The starting design is a nanobody (VHH) of 119 residues: QVQLQESGGGLVQAGGSLRLSCAASGTTVSLYAFGWYRQAPGKQREWVAGINIFGFTFYADFVKGRFTISRDNAKNTVFLQMNSLKPEDTAVYYCNRQDALVDPDDGPWGKGTQVTVSS

Its target is the UPF0250 protein MARPU_16705 from Pseudomonadota, possibly a single domain of it: MSDSEETLLEFPCRFPIKAMGRASDDFQTLVVDIVERHAPGVEATAISTRPSNGGKWLAVTVTIEAHSKAQLDAIYAELTAHERVVWAL

Predicted complex (target, then binder):
Amino acid sequence: MSDSEETLLEFPCRFPIKAMGRASDDFQTLVVDIVERHAPGVEATAISTRPSNGGKWLAVTVTIEAHSKAQLDAIYAELTAHERVVWAL
Amino acid sequence: QVQLQESGGGLVQAGGSLRLSCAASGTTVSLYAFGWYRQAPGKQREWVAGINIFGFTFYADFVKGRFTISRDNAKNTVFLQMNSLKPEDTAVYYCNRQDALVDPDDGPWGKGTQVTVSS
């Protein structure tokens, strides 16, 4: 309970998780799978994917209802650990 | 209006260190993701490092192990510590707020801060 983190977020909240990686047919699925391990029930309407200006990269946004900072920390830790994720916001 | 001011660049010998600063106003550095970018003459601007609102840090392969991004919320400032500098790190360095709705190439870029690494 003293995850007091003092995070400026008030939970629960809608949170757009954004991850970027090299463009490929399965990158969206990869990101969604990681997110769903920690926030099950992601609806298709909560997912958007956008190529970079040069087309070499994809930015995937998965909007979830976040319930705690610990949940978000776990998602970002797994995203940053994956070699195909260049960065996550 | 968001304003970001880069400083801390200069001329340094290969193997040396520099610490760049990005002082922010009109935005709060703890509420957004921020990144450092660089552009060498005749090359495209390239992403170098980022820090998100939860404090996770990310680095381009060409700087891993040598550069560290950080922030000081009390000073509303983002930093880039650059160690083990190489001549190929010579570039103008820019900070910018990373926003998934704004492509890295679209923002207004400031003047940046010049880093020159001599062999």
């Amino acid at each position: 309970m003293s995850d007091s983190e003092e995070t400026l977020l008030e939970f629960p909240c809608r949170f757009p998780i954004k991850a970027m990686g090299r463009a490929s047919d399965d990158f969206q699925t990869l990101v969604v799978d990681i997110v769903e391990r920690h926030a099950p029930g992601v609806e298709a309407t909560a997912i958007s994917t956008r190529p970079s200006n040069g087309g070499k990269w994809l930015a995937v946004t998965v909007t979830i209802e976040a319930h705690s900072k610990a949940q978000l920390d776990a998602i970002y830790a797994e995203l940053t650990a994956h070699e195909r994720v260049v960065w996550a916001l | 209006q968001v304003q970001l001011q880069e400083s801390g660049g200069g001329l340094v010998q290969a193997g040396g260190s520099l610490r760049l600063s990005c002082a922010a106003s009109g935005t709060t550095v703890s509420l957004y993701a921020f990144g450092w970018y660089r552009q060498a003459p005749g090359k495209q601007r390239e992403w170098v490092a980022g820090i998100n609102i939860f404090g996770f840090t990310f680095y381009a392969d060409f700087v891993k192990g040598r550069f560290t991004i950080s922030r000081d919320n009390a000073k509303n400032t983002v930093f880039l510590q650059m160690n083990s500098l190489k001549p190929e790190d010579t570039a103008v360095y820019y900070c910018n707020r990373q926003d998934a709705l704004v492509d890295p190439d679209d923002g207004p870029w400031g003047k940046g801060t010049q880093v020159t690494v001599s062999s």

All structures here are computer models, and every effect on binding is predicted from their interfaces, not measured. Numbering runs sequentially along each chain, without an antibody scheme.

The starting interface is largely hydrophobic and centred on CDR2. Binder Ile53 rests on target Phe15, Phe54 on Leu9, Phe15 and Tyr76, and Phe56 on the helical residues Asp73 and Tyr76. Binder Phe58 spans target Thr80 and the strand residues Trp87 and Ala88. Along that strand, framework Trp47 covers target Val86 and Trp87, while binder Ala33, Asn52 and Gln98 surround target Leu89. This design is the first lead, and all mutations are in the binder.

## Mutant 1: positions 56, 101 and 106

With p.Phe56Tyr/p.Leu101Asp/p.Asp106Glu, predicted affinity is essentially unchanged. In CDR2, Tyr56 keeps the ring's packing on target Asp73 and Tyr76 and adds a hydrogen bond to Asp73. In CDR3, Asp101 skims target Arg50, as leucine did, and also Asn53, while Glu106 loses a faint contact with Asn53. The new bond brings no net gain in this combination, and the starting design stays.

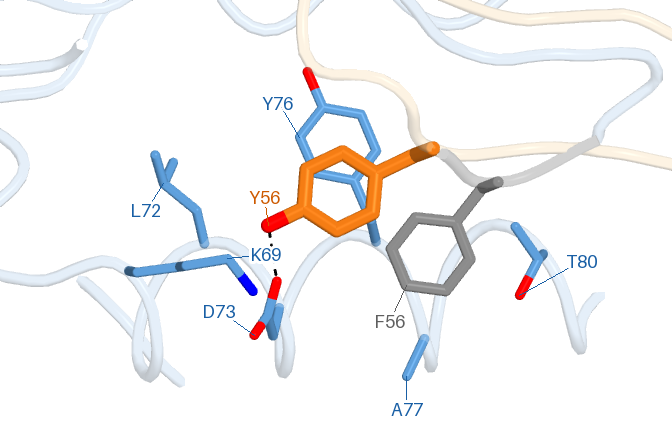
p.Phe56Tyr near target Asp73 and Tyr76, with the old side chain gray, the new one orange and target residues blue. The close-ups each come from a single predicted structure, whose polar contacts are dashed; a bond that most other predictions lack is treated as absent in the text.

## Mutant 2: position 31

p.Leu31Val leaves predicted binding about level and is not kept. This CDR1 leucine has no stable target contact, so shortening it may cost little, though the mutant cannot be placed reliably.

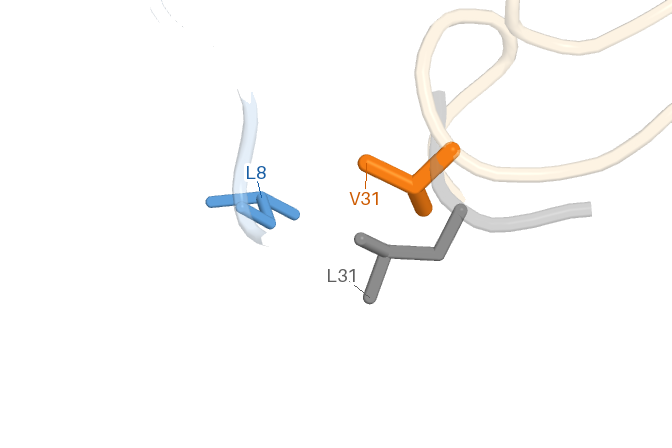
p.Leu31Val beside target Leu8.

## Mutant 3: positions 53 and 98

p.Ile53Met/p.Gln98Glu makes no clear difference to the modelled interface. The longer Met53 reaches target Leu9 as well as Phe15, and Glu98 lies on target Leu89 as glutamine did. The binder shifts, bringing its Phe58 onto Leu89 too, but the extra packing does not displace the current lead.

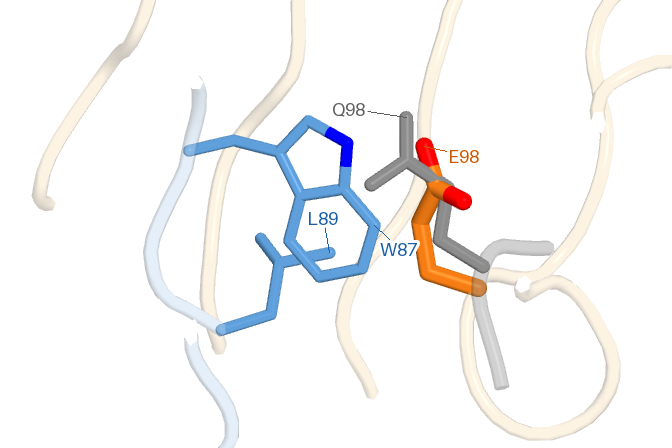
p.Gln98Glu beside target Trp87 and Leu89.

## Mutant 4: position 53

p.Ile53Pro is neither a better nor a poorer predicted binder, and is set aside. Proline gives up isoleucine's contact with target Phe15, suggesting that the starting design depends little on it.

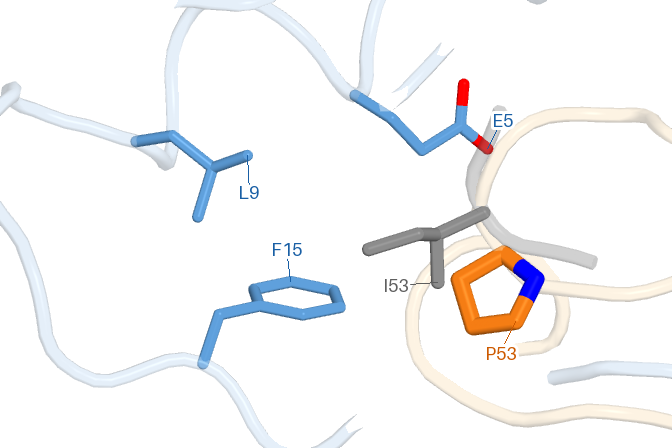
p.Ile53Pro near target Leu9 and Phe15.

## Mutant 5: positions 98 and 102

Predicted affinity holds roughly steady with p.Gln98Phe/p.Val102Ile, so the current lead stands. In the lead, these CDR3 residues respectively press on target Leu89 and graze Arg50. The mutant's placement is too uncertain to tell whether the larger hydrophobic side chains find partners.

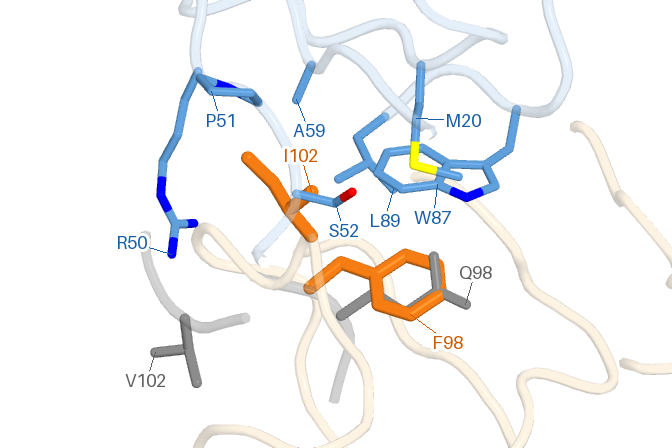
p.Gln98Phe/p.Val102Ile with target Arg50, Trp87 and Leu89.

## Mutant 6: positions 56, 57 and 105

p.Phe56Tyr/p.Thr57Ile/p.Asp105Glu is predicted to boost binding and becomes the current lead. The binder shifts, and the ring at 56 moves along the target helix from Asp73 and Tyr76 to Tyr76 and Thr80. Ile57, like threonine, has no lasting contact, while the longer Glu105 just reaches target Ser52 and Asn53.

Elsewhere, binder Asp103 gains a salt bridge to target Lys18, and binder Ala33 loosens from Leu89. The new seating may explain the gain, but no single mutation can be credited.

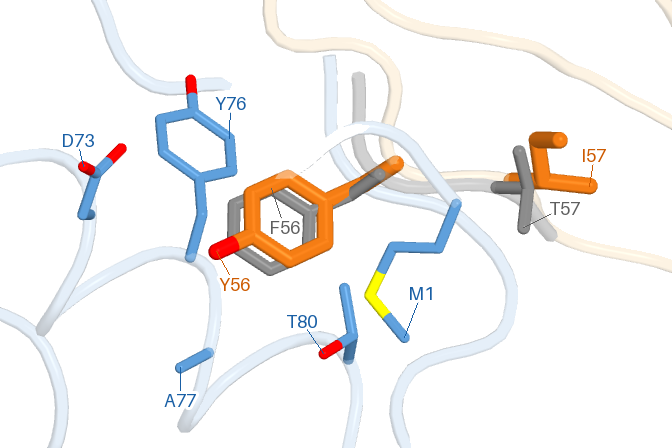
p.Phe56Tyr/p.Thr57Ile near target Asp73, Tyr76 and Thr80.

## Mutant 7: position 99

Predicted affinity decreases with p.Asp99Ser, which is dropped. CDR3 Asp99 only brushes target Lys18 and Leu89, and the mutant has no dependable pose. The acid may complement the lysine's charge or support the loop, but such light contacts do not establish a cause.

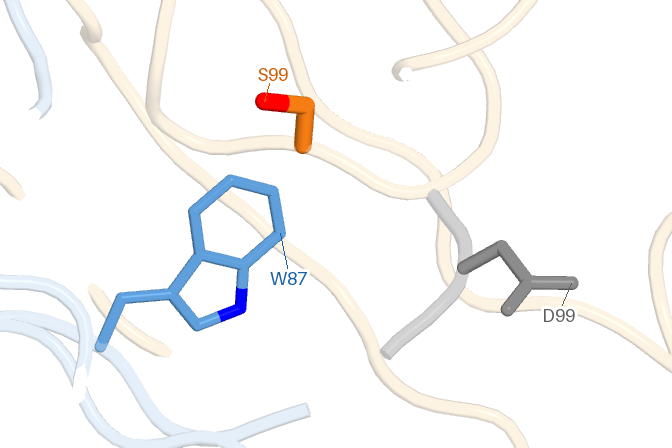
p.Asp99Ser laid onto the lead's pose, near target Trp87.

## Mutant 8: positions 30 and 34

The modelled interface deteriorates with p.Ser30Met/p.Phe34Asp, and the lead is retained. The original CDR1 residues make only glancing contacts, Ser30 with target Glu5 and Phe34 with Trp87. The mutant cannot be positioned with confidence. Residue 34 usually faces a nanobody's core, where a charge could disturb the fold.

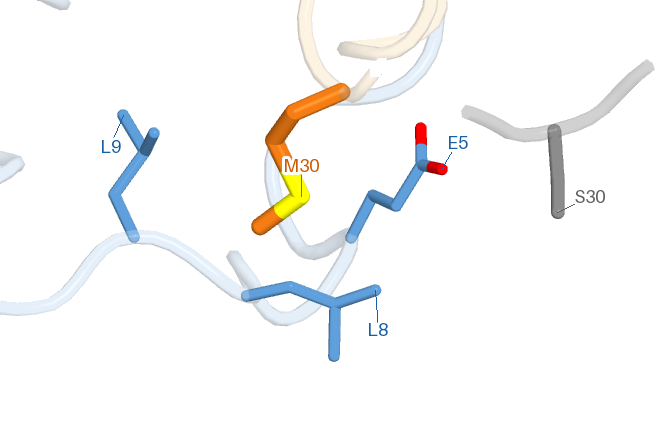
p.Ser30Met laid onto the lead's pose, near target Glu5, Leu8 and Leu9.

## Mutant 9: positions 34, 51 and 55

p.Phe34Leu/p.Ile51Ala/p.Gly55Lys is a poorer predicted binder and is discarded. Phe34 and Ile51 hardly meet target Trp87, Gly55 has no regular partner, and no reliable pose emerges for the mutant. Shrinking two probable core residues or replacing a flexible glycine could each alter how CDR2 is presented.

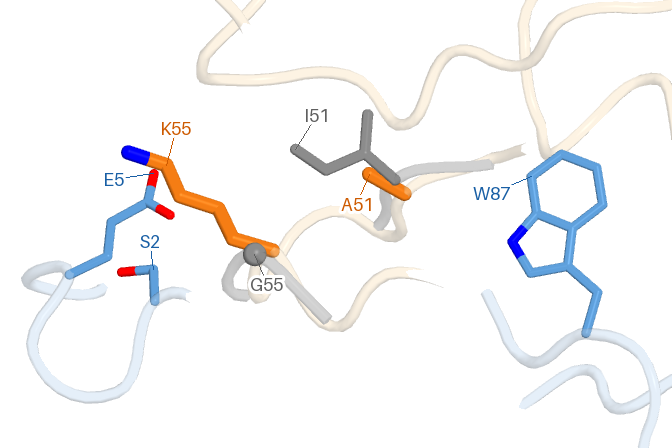
p.Ile51Ala/p.Gly55Lys laid onto the lead's pose, with target Ser2, Glu5 and Trp87.

## Mutant 10: position 58

Predicted affinity increases with p.Phe58Tyr, which is carried forward. The ring still lies against target Thr80, Trp87 and Ala88, and now hydrogen-bonds to Thr80. Binder Glu105 also settles against target Ser52. Tyrosine probably suits this spot because its hydroxyl finds a polar partner at no cost to the aromatic packing.

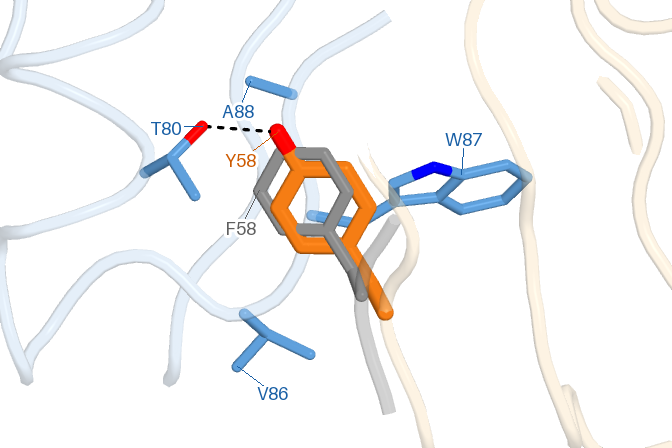
p.Phe58Tyr with target Thr80, Trp87 and Ala88.

## Mutant 11: positions 31 and 33

p.Leu31Trp/p.Ala33Ser has little effect on predicted binding and is not adopted. Leu31 only grazes target Thr7, whereas the bulky tryptophan lies against Leu8. Ser33, like alanine, stays at the fringe of target Leu89. Added bulk at this edge offers no evident advantage in this pairing.

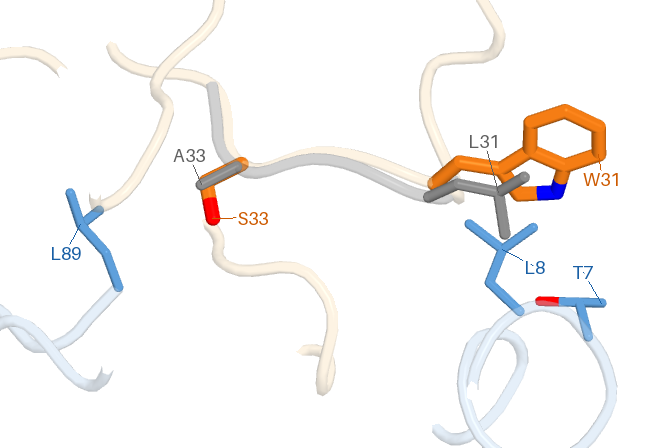
p.Leu31Trp/p.Ala33Ser with target Thr7, Leu8 and Leu89.

## Mutant 12: positions 34, 51 and 105

p.Phe34Ile/p.Ile51Asn/p.Glu105Gly is predicted to diminish binding sharply and is rejected. Glycine removes a side chain that rests on target Ser52, at a position that hydrogen-bonds to the backbone of target Asn53. Phe34 and Ile51, both marginal to target Trp87, change again, with a polar asparagine entering a probably buried site. Without a trustworthy pose, lost contacts and a disturbed core cannot be told apart.

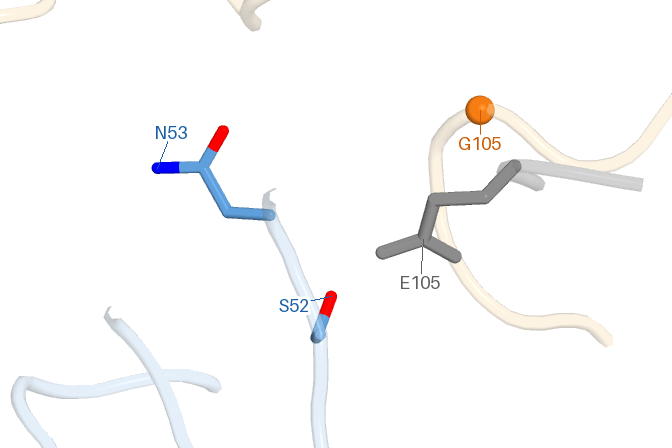
p.Glu105Gly laid onto the lead's pose, beside target Ser52 and Asn53.

## Mutant 13: positions 54 and 105

With p.Phe54Gln/p.Glu105Tyr, predicted affinity decreases steeply, leaving the lead in place. Phe54 sits among target Leu9, Phe15, Leu72 and Tyr76, a hydrophobic pocket that polar glutamine would probably fill badly. However, the Glu105 that meets target Ser52 and Asn53 is also replaced, and the mutant's pose is unresolved, so either change could contribute.

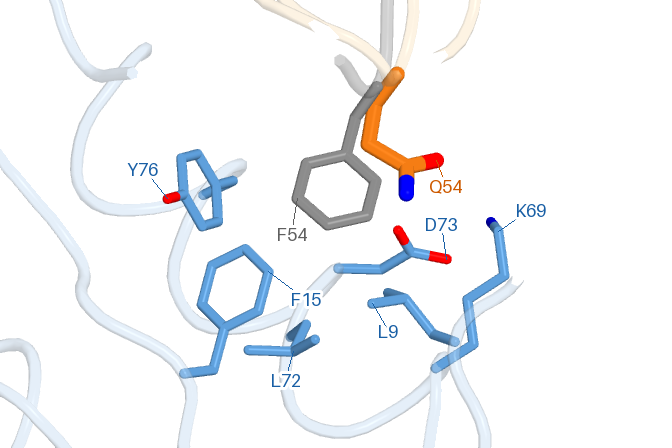
p.Phe54Gln laid onto the lead's pose, among target Leu9, Phe15, Leu72 and Tyr76.

## Mutant 14: position 98

On its own, p.Gln98Glu gives a poorer predicted binder and is not kept. Glutamate covers target Trp87 and Leu89 just as glutamine does, but the binder shifts and its Ile53 leaves target Phe15. The cost may lie in this reseating rather than at position 98 itself.

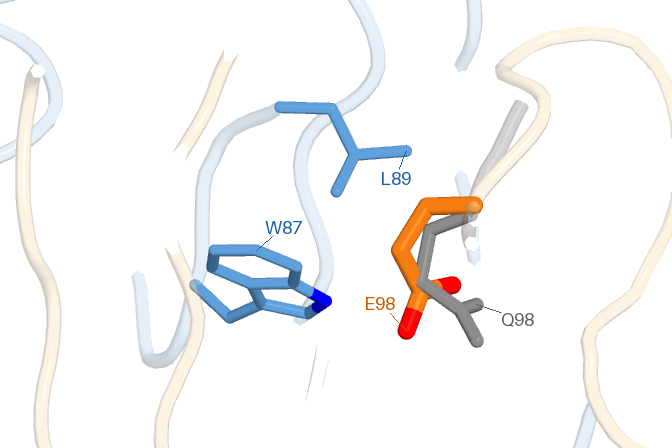
p.Gln98Glu against target Trp87 and Leu89.

## Mutant 15: position 53

The modelled interface improves with p.Ile53Met, making this the current lead. Both side chains lie on target Phe15, and binder Glu105 loses its packing on target Ser52, so the contacts do not explain the gain. Flexible, unbranched methionine may simply fit the aromatic ring better in this design.

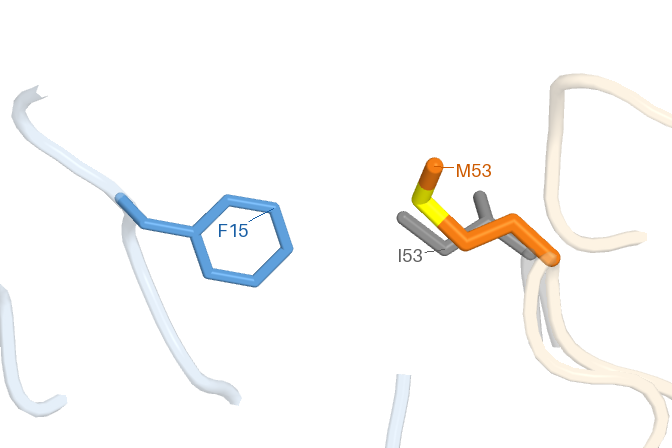
p.Ile53Met against target Phe15.

## Mutant 16: positions 31, 56 and 105

p.Leu31Val/p.Tyr56Leu/p.Glu105Asp is a much poorer predicted binder and goes no further. It docks differently, and Val31 loses the contact Leu31 now makes with target Leu8. Where Tyr56 lies along target Tyr76, Ala77 and Thr80, Leu56 meets Leu9, Phe15 and Lys69.

Asp105 trades light contacts with target Ser52 and Asn53 for a salt bridge to target Lys56, plus a hydrogen bond and packing with target Trp57. These new bonds apparently cannot make up for losing the original arrangement.

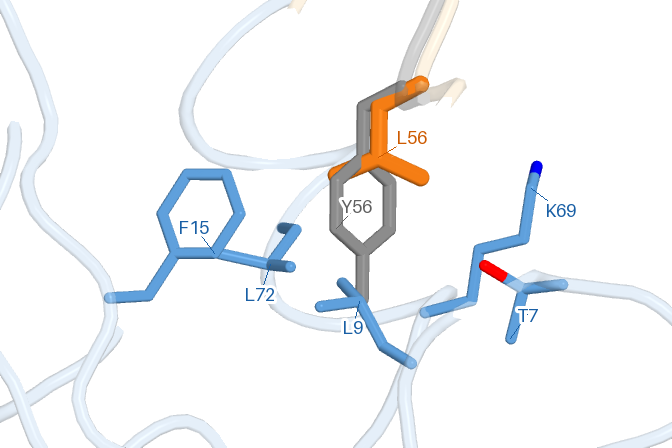
p.Tyr56Leu with the old binder laid onto the new pose, near target Leu9, Phe15 and Lys69.

## Mutant 17: positions 98 and 107

p.Gln98Glu/p.Gly107Thr is predicted to boost binding and takes over as the current lead. Glu98 keeps glutamine's contacts with target Trp87 and Leu89, and Thr107, like glycine, has no consistent target partner. The new interaction is a backbone hydrogen bond from binder Ala100 to target Thr61, hinting that CDR3 settles differently.

Glu98 alone lowered predicted affinity in mutant 14, so its effect seems to depend on context. That context now includes both Met53 and Thr107, and their roles are not separated.

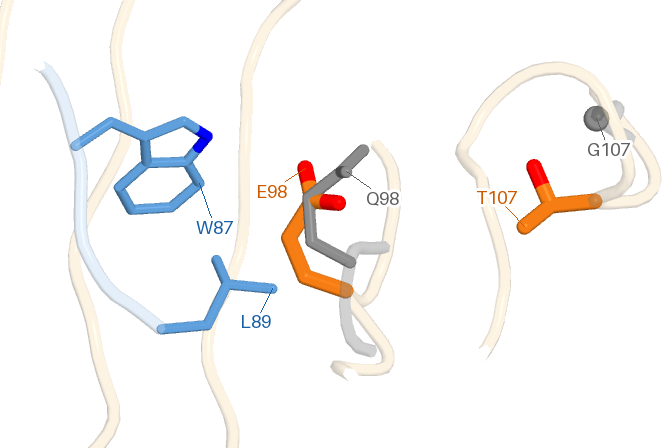
p.Gln98Glu/p.Gly107Thr, with target Trp87 and Leu89.

## Mutant 18: position 51

The modelled interface deteriorates severely with p.Ile51Tyr, which is discarded. The binder adopts another pose, and tyrosine lacks even isoleucine's slight contact with target Trp87. So large an effect from so marginal a contact suggests that Ile51 supports CDR2 from within, where a bulky ring may not fit.

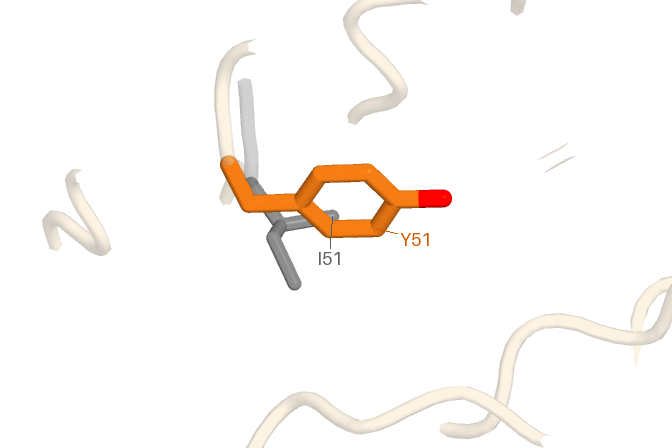
p.Ile51Tyr with the old binder laid onto the new pose, and no target residue close enough to draw.

## The resulting design

The best design overall is mutant 17: QVQLQESGGGLVQAGGSLRLSCAASGTTVSLYAFGWYRQAPGKQREWVAGINMFGYIYYADFVKGRFTISRDNAKNTVFLQMNSLKPEDTAVYYCNREDALVDPEDTPWGKGTQVTVSS

It carries p.Ile53Met/p.Phe56Tyr/p.Thr57Ile/p.Phe58Tyr/p.Gln98Glu/p.Asp105Glu/p.Gly107Thr. It is a far better predicted binder than the starting design, although confidence in its modelled interface is only moderate.

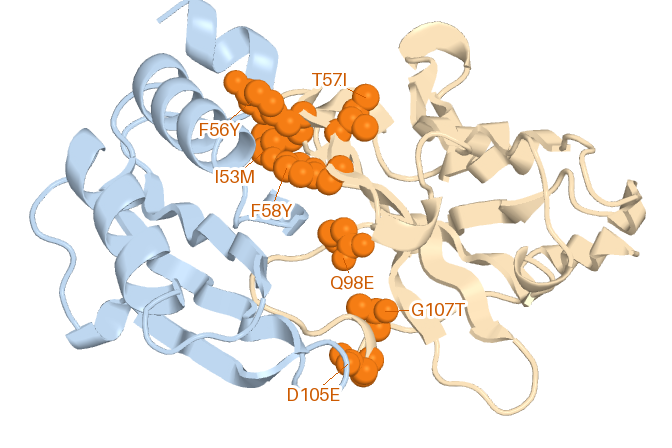
The final complex, with the target pale blue, the binder pale orange and side chains that differ from the start as orange spheres.

## What this target wants

The predictions favor a hydrophobic, largely aromatic CDR2. Binder Met53 covers target Leu9 and Phe15, Phe54 sits among Phe15, Leu72 and Tyr76, and Tyr56 follows the helix at Tyr76, Ala77 and Thr80. Tyr58 combines packing on target Trp87 and Ala88 with a hydrogen bond to Thr80. Met53 and Tyr58 have the clearest support, since each improves the modelled interface as a single mutation.

The target strand from Val86 to Leu89 is covered by binder Ala33, Trp47, Asn52 and Glu98, with Asn52 hydrogen-bonding to the Ala88 backbone. Glu98 is favored only alongside Met53 and Thr107 together. At the edges, binder Leu31 meets target Leu8, Ala100 and Leu101 rest on target Pro16, and Ala100 also touches Lys18 and bonds to Thr61. The acidic binder Asp103 forms a salt bridge with target Arg50.

The predictions argue against replacing binder Phe34, Ile51 or Asp99 despite their scant contacts, and against giving up the rings at 54 and 56, although the evidence at 34, 54 and 56 comes from combined mutations. They favor modest changes that preserve the aromatic seating, and do not reward new contacts gained by abandoning it.